The nanobody in this exercise covers a patch of the UPF0235 protein ED208_08340, from Gammaproteobacteria, made up of several strands, nearby loops and the start of the chain.

Target sequence: MSAPLRLPLKVAPKASRNAVTGWMGETLKLSVTVAPEKGKANQAVVDLLCEVLHLPKSAVRIVRGETSTSKLAEIDGLDAQELHRRLSR

Starting nanobody: QVQLQESGGGLVQAGGSLRLSCAVSGSGSIIESADWYRQAPGKQRELVASLSSNGRTYYADSVKGRFTITRDNAKNTVYLQMNSLKPEDTAVYYCHAVLVDIAIDGLFSAYWGQGTQVTVSS

A model of the two together, with the target as the first chain:
């Protein structure tokens, strides 16, 4: 068993596209198209991370900041080096 | 600016104990979760112990039963108690922590400490 990777997120809702938009230190910046309604933004964030990281939905969860644009994700099955590799184009 | 500062490393004989500390300095941030990593010469940095936001702990198999991660919220500090030390525990130990700014937006950020050397002699 291994510890999940913990990744701070900064999320911009009501954007034109769902995308990873960059890094702010060790915080990953994301945009999502949905409104900031509770649940919708969090699900869009999880879906985006799973898509770009090629992970199942069960591997990614929002554990803090569920109602905030500043969120904390836990990610199973990756370390930080592999995360950066998968996010690079 | 926020920094993590490790302390408590040093030279110890096999079978001995050390307690590492990782303290937050700077204004307004508190520890949300923390990890201890170590890196021996010529080896990859490896996760040793982890303390989640919800208090769950994880340990590498090589240290289970010997190492304990804890925190003291009043001191804004995370500890690694290392008992029954072995020469193969010799490494630089690094703290990596997620902090939350206690300002109104609750901003999460992650930081590395500078590392502290642990040397275990036989």
């Amino acid at each position: 068993m291994s510890a999940p990777l913990r990744l701070p997120l900064k999320v911009a809702p009501k954007a034109s596209r769902n995308a990873v938009t960059g890094w702010m230190g060790e915080t990953l910046k994301l945009s999502v198209t949905v409104a900031p309604e509770k649940g919708k933004a969090n699900q869009a964030v999880v879906d985006l991370l799973c898509e770009v990281l090629h992970l199942p939905k069960s591997a990614v969860r929002i554990v803090r900041g569920e109602t905030s644009t500043s969120k904390l994700a836990e990610i199973d099955g990756l370390d930080a080096q592999e995360l950066h590799r998968r996010l690079s184009r | 600016q926020v920094q993590l500062q490790e302390s408590g490393g040093g030279l110890v004989q096999a079978g001995g104990s050390l307690r590492l500390s990782c303290a937050v300095s700077g204004s307004g941030s508190i520890i949300e979760s923390a990890d201890w990593y170590r890196q021996a010469p010529g080896k990859q940095r490896e996760l040793v112990a982890s303390l989640s936001s919800n208090g769950r702990t994880y340990y590498a198999d090589s240290v289970k039963g010997r190492f304990t991660i804890t925190r003291d919220n009043a001191k804004n500090t995370v500890y690694l108690q290392m008992n029954s030390l072995k020469p193969e525990d010799t490494a630089v130990y690094y703290c990596h922590a997620v902090l939350v700014d206690i300002a109104i937006d609750g901003l999460f950020s992650a930081y590395w400490g500078q590392g502290t050397q642990v040397t275990v002699s036989s």

Residues are numbered sequentially along each chain, without an antibody numbering scheme. All structures and binding effects here are computed, and only experiments could confirm them. Each mutant is built on the best design so far, called the baseline, and compared with it. Mutations always refer to the binder.

What does S52D do in CDR2, where the serine hydrogen-bonds to target R6? The mutant ranks lower. Binder N54 gains a hydrogen bond to target R64, but the aspartate loses the R6 bond and sits near target E74, where like charges probably repel.

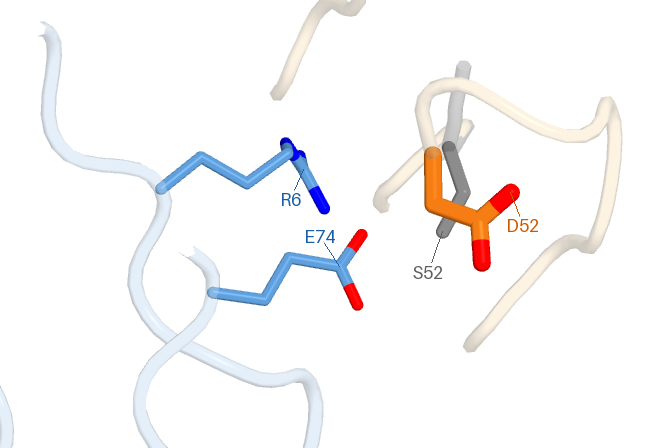
S52D beside target R6 and E74, with the old side chain in gray, the new one in orange and target residues in blue. Only one of the repeated predictions is pictured each time, with dashes for its possible hydrogen bonds; only those that persist from model to model count as bonds in the text.

How does S33W fare in CDR1, where the serine rests against target R6? It is predicted to bind far worse. No reliable pose emerges, so any explanation is tentative, but the bulky ring may not fit beside R6.

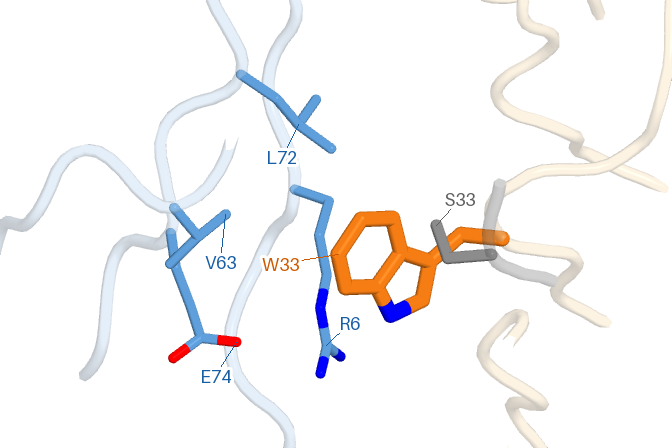
S33W with target R6, V63, L72 and E74.

What comes of E32D+F108I? Binder E32 forms a salt bridge with target R64, while F108 in CDR3 lies against target P8, R64, S70, K71 and L72. The calculation favors this mutant, which becomes the baseline. D32 keeps the salt bridge, and I108 keeps most of the packing and a backbone hydrogen bond to S70. The smaller side chains may fit more comfortably, though such similar contacts do not show which mutation helps.

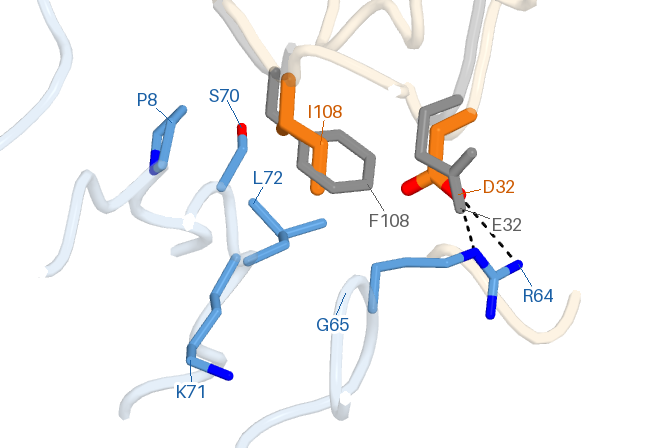
E32D+F108I with target P8, R64, G65, S70, K71 and L72.

How about V98Q+I108F, given that V98 touches target L72 and I108 fills the patch by target P8? Predicted binding is worse. Q98 hydrogen-bonds to target R6, and F108 adds a backbone bond to target T27 but loses P8. The extra bonds may not repay poorer nonpolar packing.

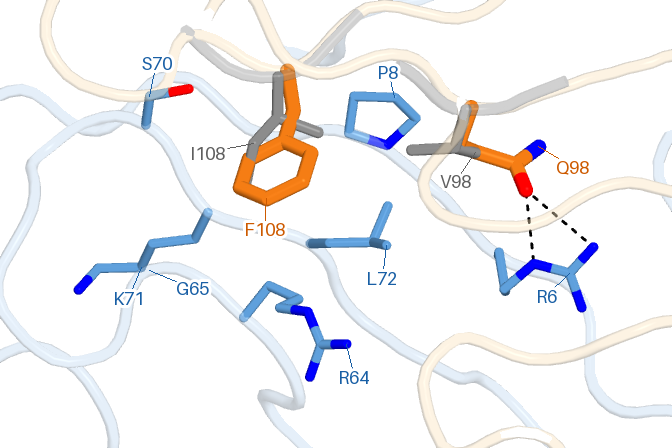
V98Q+I108F with target R6, P8, R64, G65, S70, K71 and L72.

What happens with S50Y+V98Q, replacing a serine bonded to target R6 and the valine on target L72? This pair ranks far lower. Y50 reaches target A3, P4, R6 and E74, hydrogen-bonding to E74, and Q98 touches R6 and L72. However, binder positions 33 and 50 lose their R6 bonds, and I108 leaves target P8. The larger residues plausibly crowd the arginine.

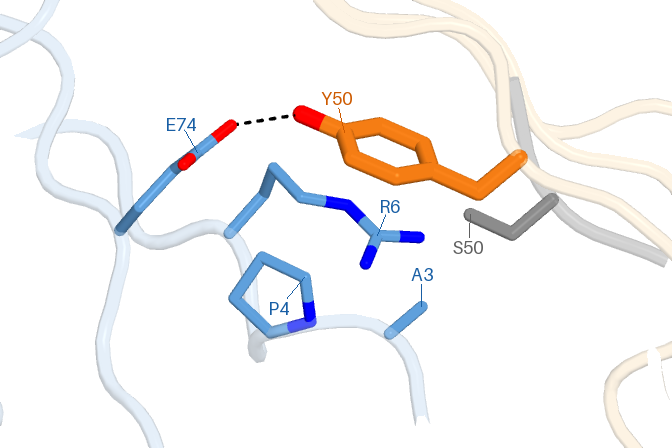
S50Y with target A3, P4, R6 and E74.

Does the conservative pair D32E+I108L matter, when D32 pairs with target R64 and I108 sits on the P8 patch? It is predicted to impair binding greatly. E32 retains the salt bridge, while L108 no longer touches P8. Isoleucine's branching may suit the patch better, but the mutations are not separated, and the contacts hardly explain so large a drop.

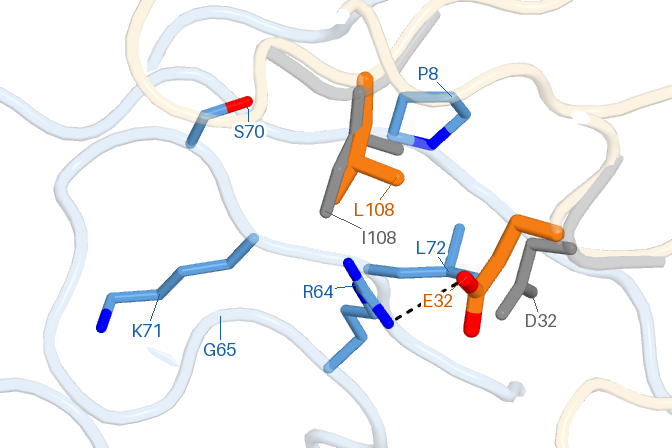
D32E+I108L with target P8, R64, G65, S70, K71 and L72.

What is the effect of S33D+Y58M, where S33 now hydrogen-bonds to target R6 and Y58 in CDR2 covers target S2 and A3? The calculation strongly disfavors it. Without a dependable pose, the cause is unclear, but offering R6 another acid is evidently not enough in this pair.

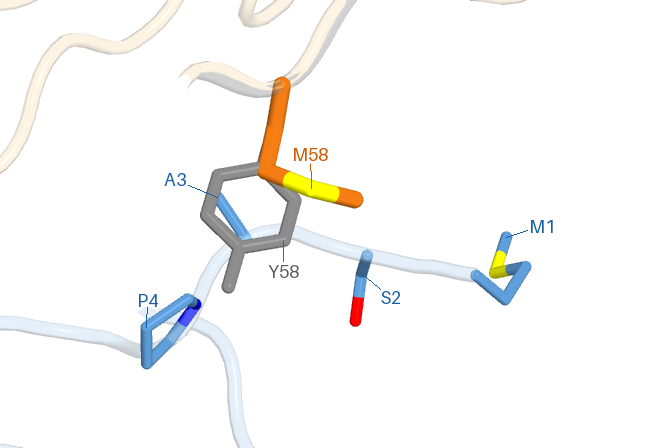
Y58M, with the mutant laid onto the earlier design's pose, beside target M1, S2, A3 and P4.

Where does A34W+S53D lead? A34 only grazes target R6, and S53 lightly brushes target R6, V63, R64 and L72. The mutant ranks much lower. D53 forms a salt bridge with R64, while W34 makes no lasting target contact. Binder S33 and D35 lose their bonds to R6, which pairs with D32 instead. The tryptophan may distort the binder, or the new charge may shift the pose.

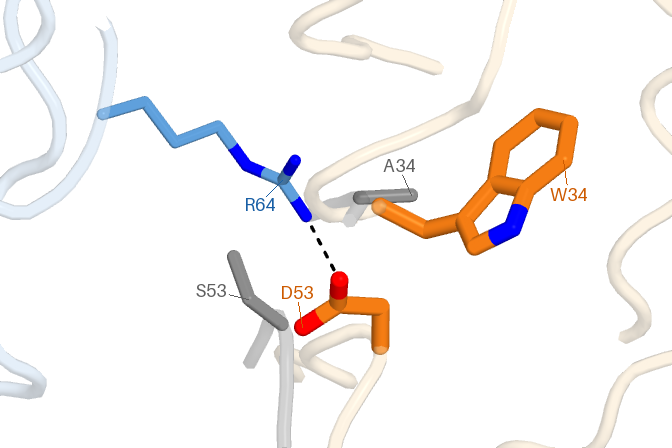
A34W+S53D near target R64, with the old binder laid onto the new pose.

What follows from S52P+Y58N, with S52 only loosely near target P4, R6 and E74 in this baseline, and Y58 on target S2 and A3? Binding is predicted to be far worse. P52 skims R6, and N58 scarcely reaches target M1 and A3, although binder L47 picks up M1. Losing the broad ring probably costs packing, and proline may strain CDR2.

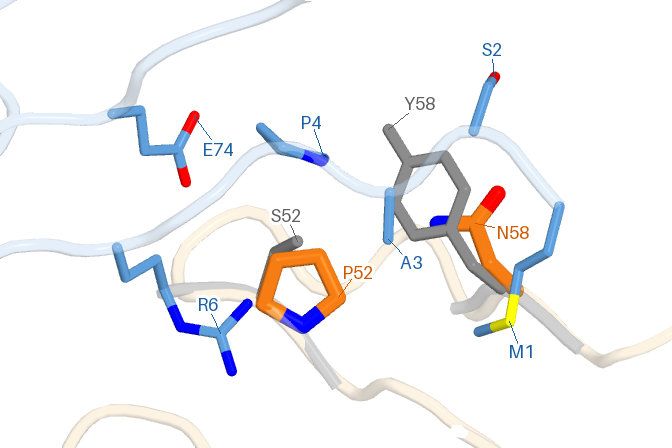
S52P+Y58N with target M1, S2, A3, P4, R6 and E74.

What about S53G alone, removing the side chain that brushes target R6, V63, R64 and L72? This mutation is predicted to improve binding and joins the baseline. Glycine makes no consistent contact itself, but binder V100 now packs against R64. Extra room or backbone freedom may let the loops settle around that arginine.

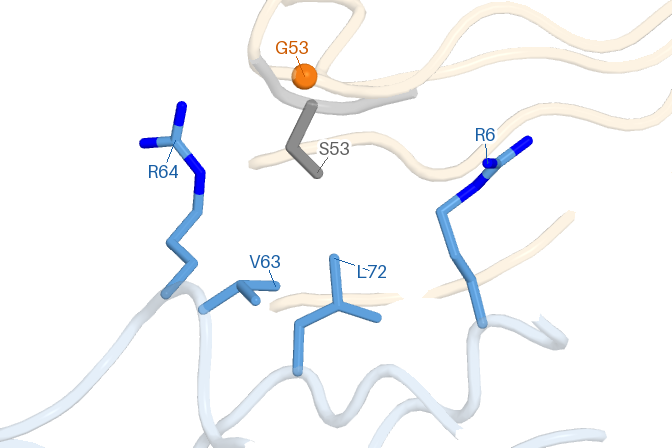
S53G with target R6, V63, R64 and L72.

How does L107F+S109N turn out in CDR3, where L107 hardly meets target S70 and S109 hardly meets target P8? It ranks higher, and both mutations are carried forward. F107 lies against target M24 and T27, while N109 hydrogen-bonds to T27 and to the backbone of target M24, E26 and T27. The backbone bond of binder I108 moves from S70 to T27. Together, the ring and the amide appear to anchor CDR3 on this turn of the target.

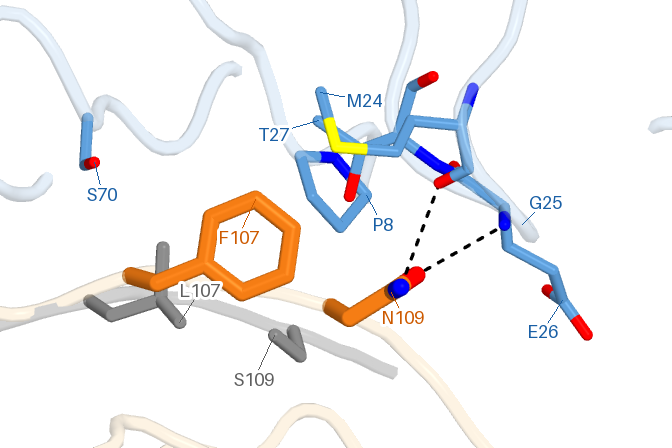
L107F+S109N with target P8, M24, G25, E26, T27 and S70.

What does D32Y do to a position that forms a salt bridge with target R64? The mutant is predicted to bind much worse. Tyrosine packs against R64 and target L72 but cannot supply the charge, and binder F107 and I108 lose their contacts with target T27. Since aspartate and glutamate both make the bridge, its loss is a likely cause.

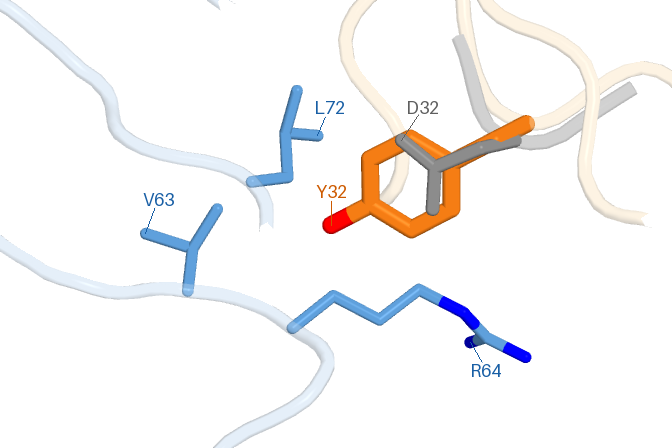
D32Y with target V63, R64 and L72.

How does L51W+Y58S compare, where L51 just grazes target R6 and Y58 covers target M1, S2 and A3? It is heavily disfavored by the calculation. W51 finds no stable target contact, and S58 barely reaches M1 and A3. Binder D35, S50 and S52 all lose their bonds to R6, though D32 gains one. Both lost packing and a disturbed R6 site could contribute.

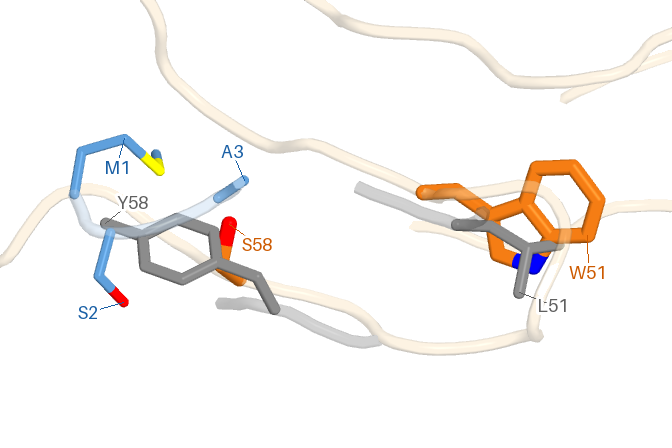
L51W+Y58S with target M1, S2 and A3.

What results from F107L+I108F, when F107 rests on target M24 and T27 and I108 on the P8 patch? The ranking falls a long way. L107 leaves M24 and T27, F108 loses P8, and binder N109 loses its bond to the M24 backbone. CDR3 seems to slip off the turn, although either mutation could be responsible.

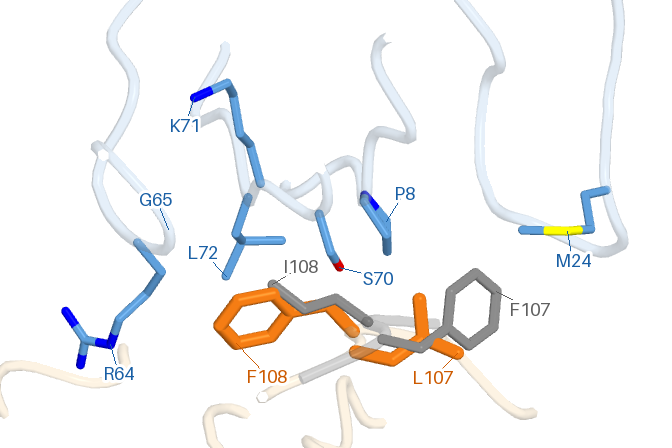
F107L+I108F with target P8, M24, R64, G65, S70, K71 and L72.

What changes with S52R+A110S, where S52 hydrogen-bonds to target R6 and A110 touches target E26? Predicted binding is about the same, so the baseline stays. R52 forms a salt bridge with target E74 and bonds to the backbone of target P4, and S110 hydrogen-bonds to E26. But R52 also sits near the positive R6, and binder S50 loses its R6 bond. Gains and losses may cancel.

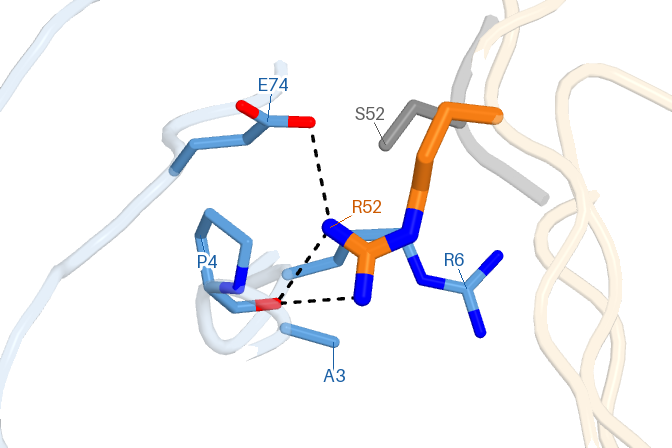
S52R with target A3, P4, R6 and E74.

What does I102Y bring to a CDR3 position with no regular target contact? The ranking is essentially unchanged, and the mutation is not kept. The tyrosine only brushes target R64, probably too lightly to matter.

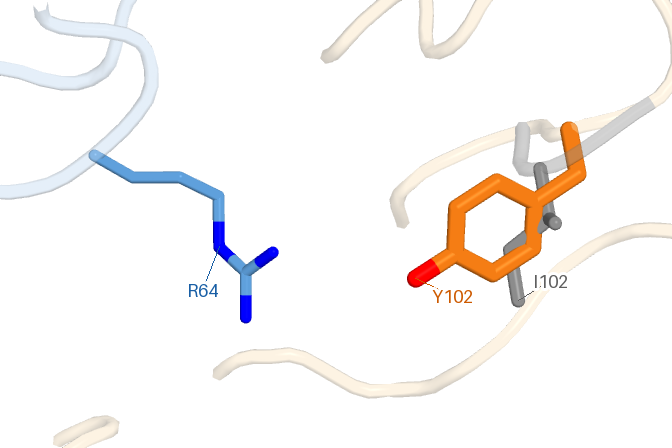
I102Y near target R64.

The best design overall carries E32D+S53G+L107F+F108I+S109N. It ranks far higher than the starting nanobody and has a confidently predicted interface.

Final nanobody: QVQLQESGGGLVQAGGSLRLSCAVSGSGSIIDSADWYRQAPGKQRELVASLSGNGRTYYADSVKGRFTITRDNAKNTVYLQMNSLKPEDTAVYYCHAVLVDIAIDGFINAYWGQGTQVTVSS

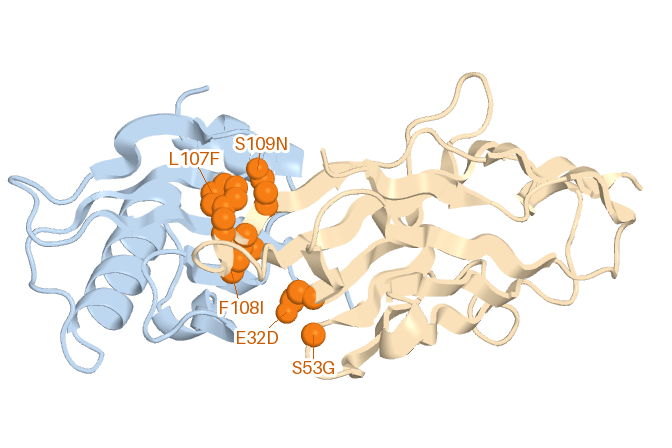
The whole final complex, with the target in pale blue, the binder in pale orange and the side chains that differ from the start as orange spheres.

For this target, the predictions favor a binder that accommodates two arginines. Target R6 is held by the binder's small polar S33, S50 and S52 and the acidic D35. Target R64 is best served by an acid at binder position 32, aspartate in the best design, with glycine at 53 and V100 packing alongside.

In CDR3, the predictions favor isoleucine at 108 against target P8 and L72, valine at 98 on L72, and phenylalanine at 107 together with asparagine at 109 on the turn from target M24 to T27. Binder H96 and W112 hydrogen-bond to target E26, and Y58 covers the start of the target chain.

The changes to avoid, by these calculations, are bulky residues around target R6, an acid at binder position 52 near target E74, and loss of the charge at 32. Replacing Y58 or I108 also fares poorly, though always alongside another mutation. A new bond seldom appears to pay when it displaces those already in place.